# Reading a Minibinder Interface on a Heme-Binding Protein

## The surface under the binder

The target is a heme-binding protein from Actinomycetes, and the binder covers a patch where a helix rich in phenylalanine runs beside two loops. The patch is greasy in the middle, with positive charges around it. The binder is a 68-residue minibinder whose helices and connecting loops lie across this surface. The structures and the binding verdicts below all come from computation; nobody has measured them at the bench.

Target sequence: MTEQQKYKVVKKFTDFEIRDYEPCLIAEVSVDGSMNQAGSYGFRPLFNYISQNNISMTAPVIQIPVKSDQWKISFVMPSGSDVSSLPISKNSDVEIKQIPQGFYACLKFSGNYSEAKLDKNLKLLKGALIRESIKEIGGENNWRSARFDPPFKPSFLKRNEIQIPVYWTS

Starting design, the first reference: RAKLSDFSPEQRAFIAILHHSGNPNKLKEALARLLDSGRTADEIADAAGLDPESRAFLNDLAREYAAQ

The predicted pose of the binder on its target:
């Protein structure tokens, strides 16, 4: 069973939910390429980093837009990881970062990870946030996608999400 | 094109490890077992139903294994 990034669900809506994500460590790389290419380009150096250091794989793999054809790809480090104990990669641009606690609006979708599906679901989630009067943190491009399944799982079974950081009062 | 039914029960168990393992070294071991049994990366990718990105990644791992 693959460990997941830890959160509590604080509100469920028909089409999305609000999650309170705990602080975590990530291993992150910056990559150039299309949305579809960025996943594979970032996955390989991250996979090599965790395999070489006997770090277990977790879920999700996070993809964040930076600008046109530039993305960040992240693996979440297992809970209990410490910045001082995580090895520095010699042969890659892998960076260890802390991600603070935060509230995210999360909308699930399944199937192939494609630009068209990401764009559609991003628009759906943004529309739902407006409908529910929930304010996004940051600018228009402050979202991430999350892929929850291992690389070799059949595509039609893969679980994907759009996640947007939001202001939330509990 | 290779189908999952062309694989032995043992080989299918290793394909299941590829699909579900959260341990990178276990994934590499499962791949090695399949390659040592005479299967190619492309046959494995076909049987496992891998998309093009996953197939490319599997082929990269197979090349790494062959170079050892």
């Amino acid at each position: 069973m693959t460990e997941q990034q830890k959160y509590k669900v604080v509100k469920k809506f028909t089409d999305f939910e609000i999650r309170d994500y705990e602080p975590c460590l990530i291993a992150e790389v910056s990559v150039d390429g299309s949305m579809n290419q960025a996943g594979s380009y970032g996955f390989r150096p991250l996979f090599n980093y965790i395999s070489q250091n006997n770090i277990s794989m977790t879920a999700p793999v996070i993809q964040i837009p930076v600008k046109s054809d530039q993305w960040k790809i992240s693996f979440v480090m297992p809970s209990g990881s410490d910045v001082s104990s995580l090895p520095i990669s010699k042969n890659s641009d892998v960076e260890i970062k802390q991600i603070p606690q935060g509230f995210y609006a999360c909308l699930k979708f399944s199937g192939n990870y494609s630009e068209a599906k990401l764009d559609k679901n991003l628009k759906l989630l943004k529309g739902a946030l407006i409908r529910e009067s929930i304010k996004e943190i940051g600018g228009e491009n402050n979202w991430r996608s999350a892929r929850f399944d291992p690389p070799f799982k059949p595509s039609f079974l893969k679980r994907n999400e759009i996640q947007i950081p939001v202001y939330w009062t509990s | 094109r290779a189908k999952l039914s062309d694989f032995s029960p043992e080989q299918r168990a290793f394909i299941a490890i590829l699909h579900h393992s959260g341990n990178p070294n276990k994934l590499k071991e499962a791949l090695a077992r399949l390659l040592d049994s005479g299967r190619t990366a492309d046959e494995i990718a076909d049987a496992a139903g891998l998309d093009p990105e996953s197939r490319a990644f599997l082929n990269d791992l197979a090349r790494e294994y062959a170079a050892q």

On the target, Phe43, Arg44, Phe47 and Ser51 lie on the helix, Met57 is in one loop, and Pro151, Phe152 and Lys158 are in the other. Each variant below is compared with the reference, meaning the best design so far. Its substitutions are kept only if it takes over that role.

## Helix 4 over the phenylalanines

The first variant combines L18R, S54A, F57L and L58E. In the reference, the binder's Leu18 and Leu58 both rest against target Phe152. Ser54 hydrogen-bonds to the backbone of target Pro151 and touches Phe152, while Phe57 spans target Phe43, Arg44, Phe47 and Phe152. Following these four substitutions, the target is predicted to be bound far worse than by the reference, which stays in place. The model gives no pose reliable enough to read new contacts from. Placing charge at two greasy positions probably hurts, but the four changes cannot be separated.

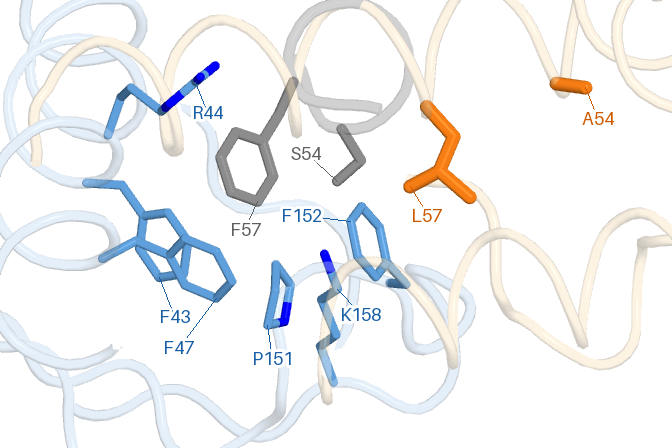
F57L and S54A laid onto the earlier design's pose, near target Phe43, Arg44, Phe47, Pro151, Phe152 and Lys158, with old side chains gray, new ones orange and target residues blue. Only one of the repeated predictions is pictured each time, with dashes for its possible hydrogen bonds; only those that persist from model to model count as bonds in the text.

The next variant carries one substitution, E53D, at the start of helix 4. The binder's Glu53 lies against target Ser40. If E53D is introduced, the predicted verdict for binding is impairment, and the reference is unchanged. Again the pose is too uncertain to interpret. Aspartate keeps the negative charge on a shorter side chain, and the contacts do not show why that should matter here.

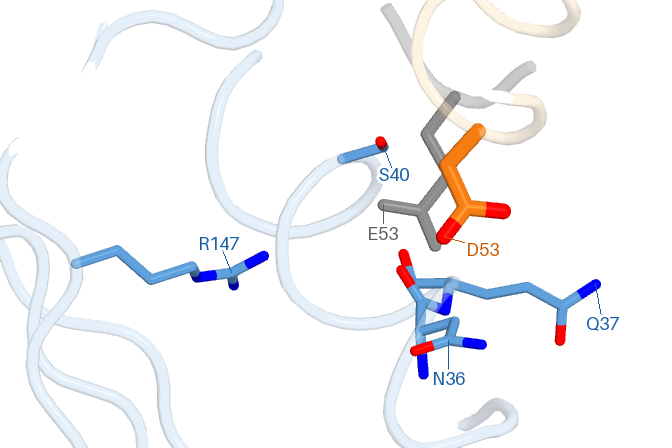
E53D beside target Asn36, Gln37, Ser40 and Arg147.

Now take H19Q, G22V, S54M and F57W together. The binder's His19 hydrogen-bonds to the backbone of target Phe152 and touches Phe152, Lys153 and Pro154. Gly22 pairs backbone to backbone with target Met57, and Ser54 and Phe57 make the contacts already described. Introduce the four and what you get is a predicted improvement in binding, so this variant becomes the reference. Gln19 keeps the three packing contacts without the hydrogen bond. Val22 keeps the backbone pairing and adds target Thr2. Met54 reaches target Phe43 and Pro151, and Trp57 covers everything Phe57 did plus Pro151. Elsewhere, the binder's Asp51 loses its contacts with target Ser155 and Lys158. More greasy surface at 22, 54 and 57 is a plausible reason, though no single substitution can claim the gain.

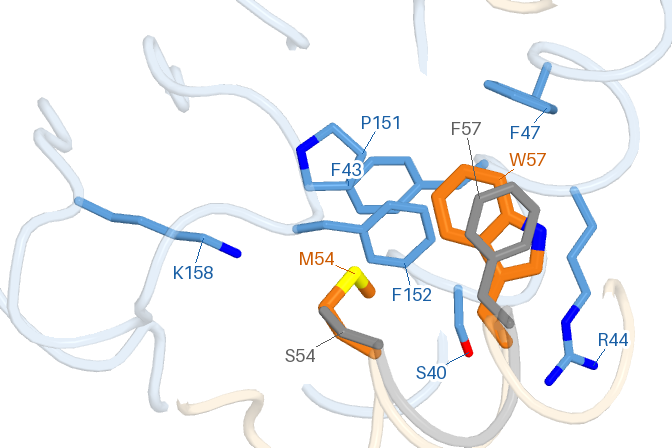
F57W and S54M near target Ser40, Phe43, Arg44, Phe47, Pro151, Phe152 and Lys158.

## The loop before helix 4, and the arginine beyond

L50R changes a loop residue, the binder's Leu50, which sits against target Phe152. Set against the reference, the L50R variant is predicted to bind far worse, and it is dropped. No dependable pose emerges. A likely reason is that arginine brings a positive charge to a spot where leucine met an aromatic ring.

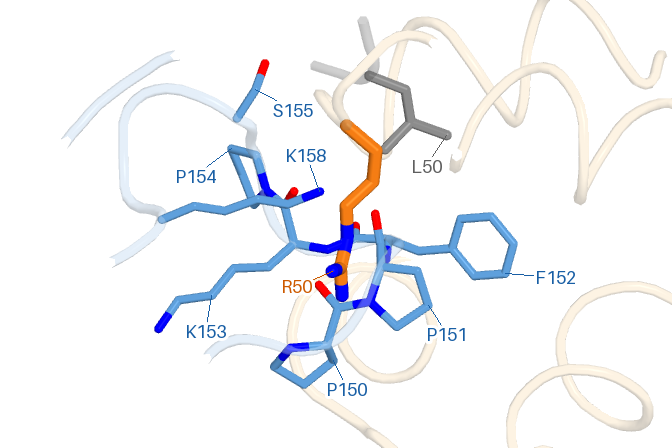
L50R laid onto the earlier design's pose, near target Pro150, Pro151, Phe152, Lys153, Pro154, Ser155 and Lys158.

D51N acts on the neighboring residue. In the current reference, the binder's Asp51 rests against target Ser155. Predicted binding with D51N worsens, so the reference stands. Asn51 keeps no lasting contact with the target. Asparagine is close to aspartate in size but uncharged, so the lost negative charge, with target Lys158 nearby, may be what counts.

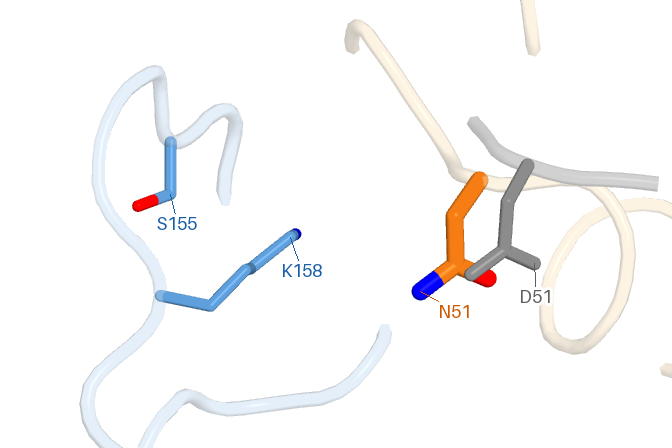
D51N near target Ser155 and Lys158.

D60G moves further along helix 4, where the binder's Asp60 forms a salt bridge with target Arg44. Following D60G, the target is predicted to be bound worse than by the reference, which is retained. Gly60 has only a faint contact with Arg44, and a backbone hydrogen bond from the binder's Gly49 to target Ser155 also disappears. The simplest inference is that glycine has no charge to offer the arginine.

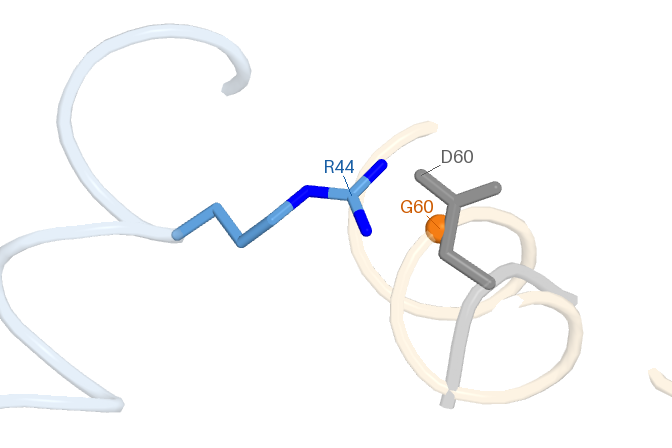
D60G beside target Arg44.

## From the Met57 edge to helix 2

The next variant joins four distant positions: S21R, A48I, E53D and L61Y. The binder's Ser21 has a light contact with target Met57, and Ala48 touches Phe152, Lys153 and Pro154 just as lightly. Glu53 now hydrogen-bonds to the backbones of target Gly39 and Ser40, and Leu61 lies against Phe152. If all four are introduced, the predicted verdict is impairment, and none is kept. Yet Arg21 gains a good deal: it touches target Thr2, Met57 and Pro150 and hydrogen-bonds to the backbones of Thr58 and Phe148. Ile48 meets Pro154, and Asp53 forms a salt bridge with Arg147. Against that, Tyr61 holds no stable contact, and Gln19 loses its packing on Phe152, Lys153 and Pro154. Those losses may outweigh the gains, but the combination hides which substitution is responsible.

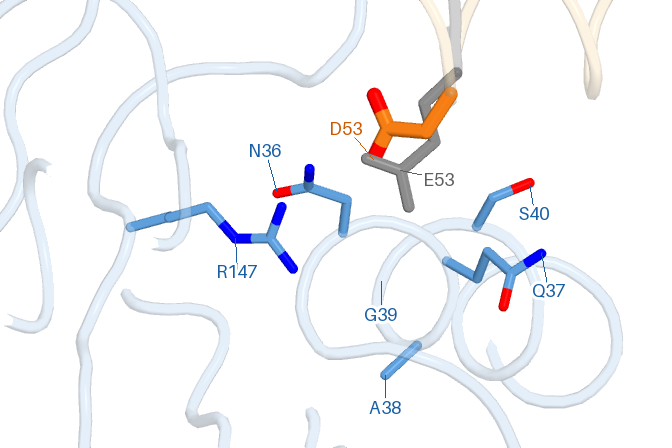
E53D near target Asn36, Gln37, Ala38, Gly39, Ser40 and Arg147.

K28N is a single substitution on helix 2. The binder's Lys28 lies along target Phe47 and hydrogen-bonds to Ser51. Introduce K28N and what you get is a large predicted decline in binding, so Lys28 remains. The pose is not trustworthy enough to list contacts. Asparagine is shorter and uncharged, and it probably covers less of the phenylalanine.

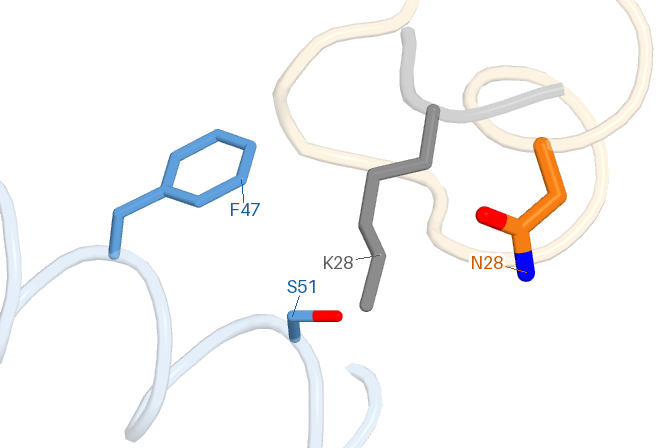
K28N laid onto the earlier design's pose, near target Phe47 and Ser51.

W57D returns to the center of helix 4, where the binder's Trp57 touches target Phe43, Arg44, Phe47, Pro151 and Phe152. Set against the reference, W57D is predicted to bind far worse and is not carried forward. No clear pose results. A small charged side chain is a poor substitute for a large aromatic one among three phenylalanines, which probably explains the size of the drop.

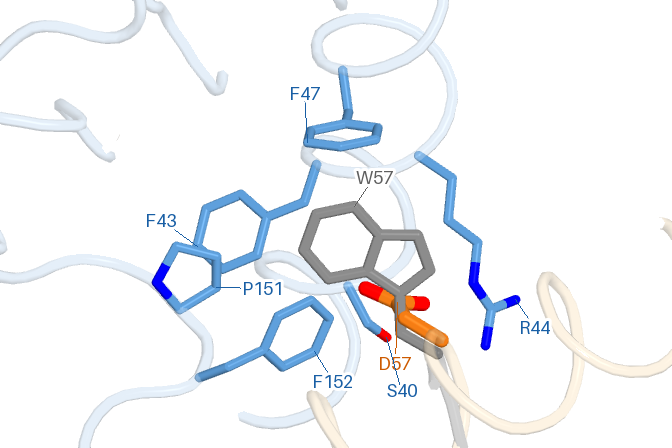
W57D laid onto the earlier design's pose, near target Ser40, Phe43, Arg44, Phe47, Pro151 and Phe152.

P24G falls at the start of helix 2. The binder's Pro24 packs against target Phe47, Ile50 and Ser51. Binding with P24G is predicted to worsen, so the proline stays. Gly24 has only weak contact with Phe47 and Ser51 and none with Ile50, and Lys28 loses its hydrogen bond to Ser51. Glycine has no side chain to fill the space, which is the likely cost.

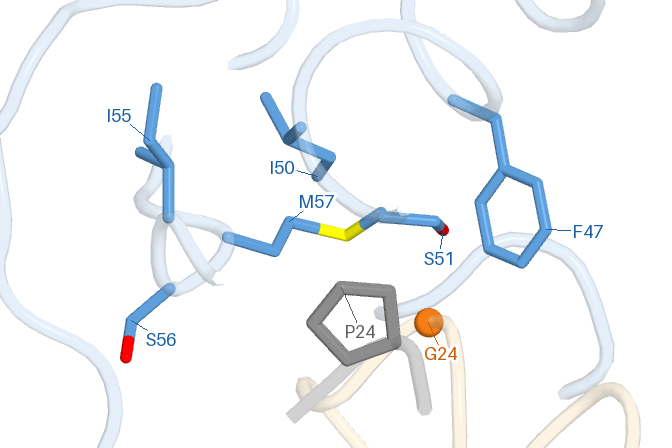
P24G near target Phe47, Ile50, Ser51, Ile55, Ser56 and Met57.

## The start of helix 4 and the proline loop

E53D now appears alone on the current reference, which carries Met54 and Trp57 nearby. The binder's Glu53 hydrogen-bonds to the backbones of target Gly39 and Ser40. Following E53D, the target is predicted to be bound better than by the reference, so the variant takes over. Asp53 gives up those contacts for a salt bridge with target Arg147, while Asp51 forms salt bridges with both Arg147 and Lys158. The new charge pairs may account for the gain. The same substitution was predicted to hurt the starting design, so its effect depends on its surroundings.

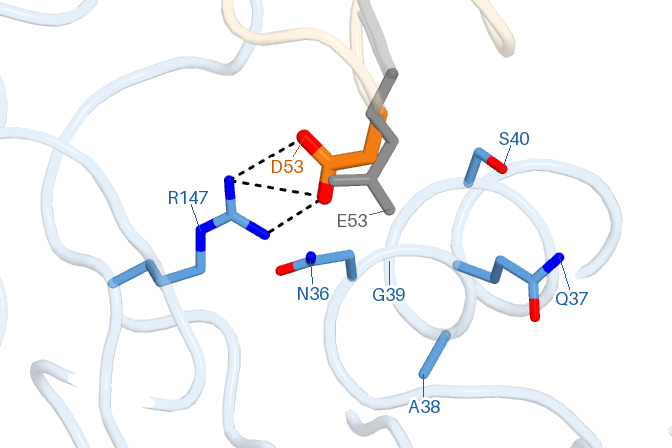
E53D near target Asn36, Gln37, Ala38, Gly39, Ser40 and Arg147.

L50F exchanges one greasy residue for a larger one. The binder's Leu50 touches target Phe152. If L50F is introduced, the predicted verdict is severe impairment, and leucine is kept. Phe50 actually touches more, reaching both Pro151 and Phe152. Meanwhile Leu18 loses Phe152, Gln19 loses its hydrogen bond to that residue's backbone, and Leu27 loses Met57. The bulkier ring may disturb its neighbors.

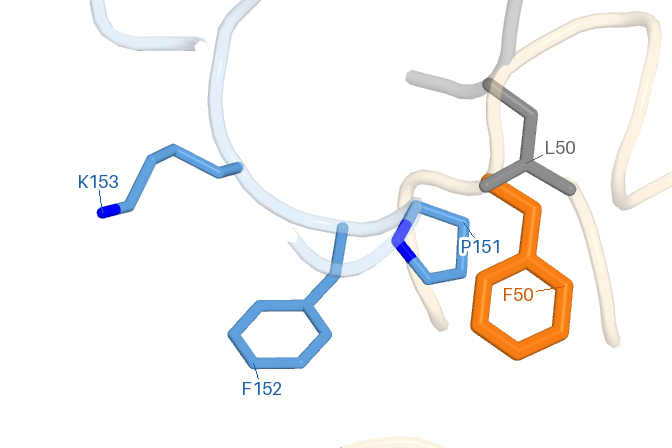
L50F near target Pro151, Phe152 and Lys153.

A56D places a charge on helix 4 where the binder's Ala56 only grazes target Ser40. Introduce A56D and what you get is a large predicted improvement in binding, and the variant becomes the reference. Asp56 itself has just a slight contact with target Arg44. Nearby, Leu50 gains Pro151, Ala48 gains Phe152, and Asp51 pairs backbone to backbone with Pro151, while Asp53 loses its salt bridge with Arg147. A negative charge near Arg44 is probably favorable, but the contacts do not fully explain so large a gain.

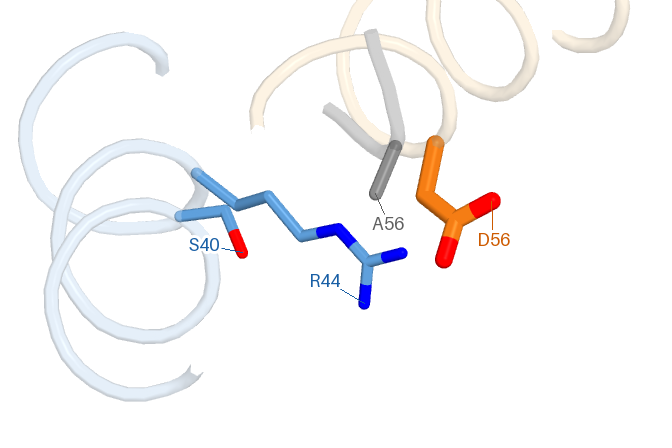
A56D near target Ser40 and Arg44.

## Fine fit at the edges

N25T tests a polar residue on helix 2. The binder's Asn25 hydrogen-bonds to the backbone of target Ser51, touches that residue, and hydrogen-bonds to Asn54. Set against the reference, N25T is predicted to bind worse, so asparagine stays. Thr25 retains only a trace of contact with Asn54. Threonine lacks the amide group, which probably costs the hydrogen bonds.

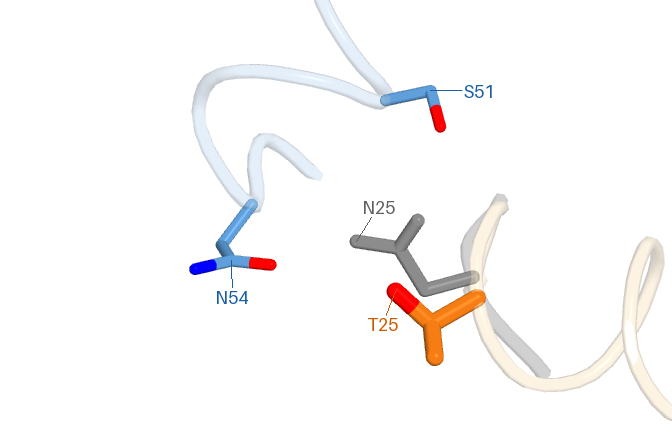
N25T near target Ser51 and Asn54.

L61A trims a side chain on helix 4. The binder's Leu61 rests against target Phe47. Binding with L61A is predicted to worsen greatly, and the substitution is discarded. Ala61 has no lasting contact with the target. Asp53 recovers its salt bridge with Arg147 and Leu58 gains Phe152, yet Asp51 loses its backbone pairing with Pro151. Alanine is probably too small to cover the phenylalanine.

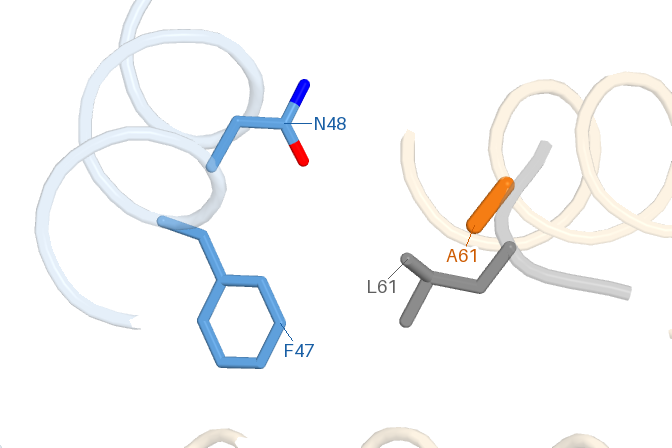
L61A near target Phe47 and Asn48.

V22G, L50Y, D51S and D56A come as a set. The binder's Val22 touches target Thr2 and pairs with the Met57 backbone, and Leu50 meets Pro151 and Phe152. Asp51 bridges Arg147 and Lys158, and Asp56 lies just within reach of Arg44. Following these four substitutions, the target is predicted to be bound far worse than by the reference, which holds its place. No usable pose is available. The set removes two negative charges near positive target residues, a likely part of the problem, but the individual shares are unknown.

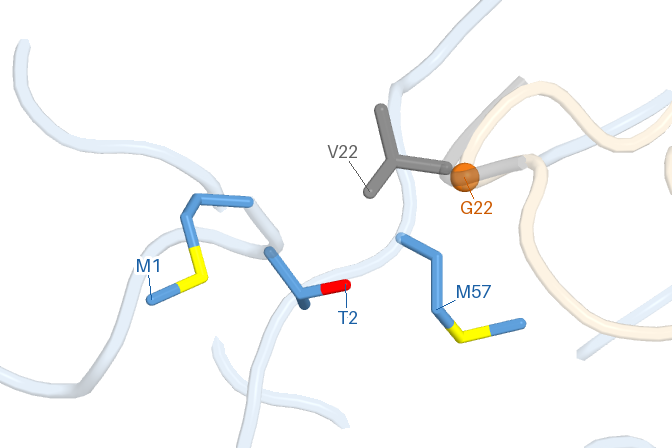
V22G near target Met1, Thr2 and Met57.

V22I adds a little bulk to the binder's Val22, with its contacts to target Thr2 and Met57. If V22I is introduced, the predicted verdict is severe impairment, and valine remains. Ile22 keeps both contacts. Away from it, Asn25 loses its packing on Ser51, Ala48 loses Phe152 and Leu50 loses Pro151. The extra size may upset the fit, though the contacts at position 22 itself give no sign of trouble.

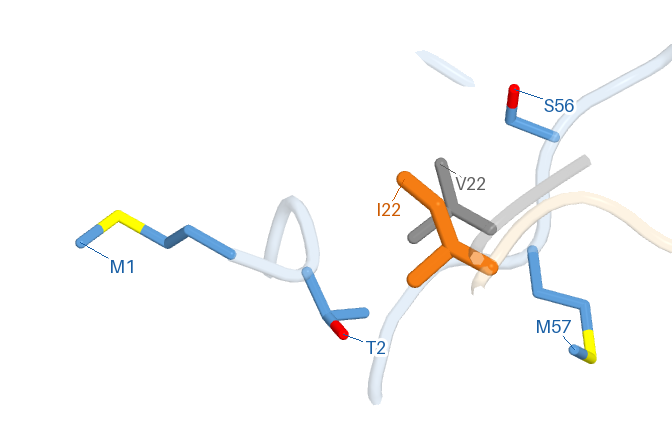
V22I near target Met1, Thr2, Ser56 and Met57.

The best design overall is therefore the A56D variant, which carries H19Q, G22V, E53D, S54M, A56D and F57W relative to the start and is predicted to bind far better than it.

Final design: RAKLSDFSPEQRAFIAILQHSVNPNKLKEALARLLDSGRTADEIADAAGLDPDMRDWLNDLAREYAAQ

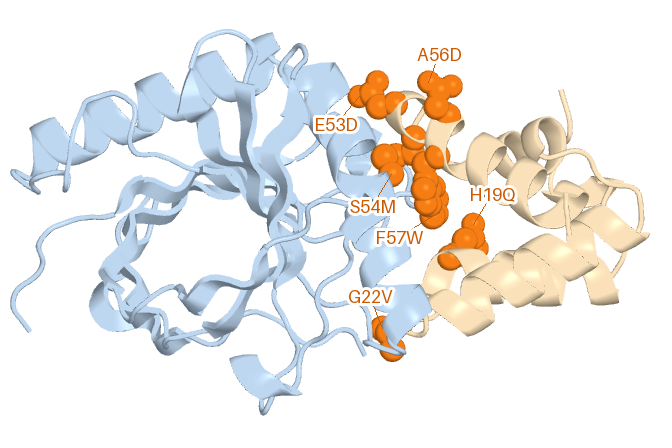
The whole final complex, with the target pale blue, the binder pale orange, and the side chains that differ from the start shown as orange spheres.

## What this target wants from a binder

The predictions favor a greasy center on helix 4. Position 57 wants a large aromatic side chain and does not tolerate aspartate. Position 61 wants leucine, since alanine is too small. Met54 is part of the best design, but it arrived with other changes, so its own value is unproven.

In the loop, position 50 favors leucine specifically: arginine and phenylalanine both fail, so neither charge nor extra bulk helps. Position 22 is similarly exacting, with valine preferred to isoleucine.

Around the greasy center, negative charge suits the target's Arg44, Arg147 and Lys158. Aspartate is favored at 51, 56 and 60, although the benefit at 56 exceeds what its contacts explain. At 53, aspartate helps only in the later context.

On helix 2, Pro24, Asn25 and Lys28 each do a job that the replacements tried do not. Keep the proline's bulk, the asparagine's hydrogen bonds and the lysine's reach along Phe47. Above all, the predictions advise against judging a substitution by its own contacts alone: Phe50 gains a contact and Ile22 loses none, yet both are predicted to bind far worse.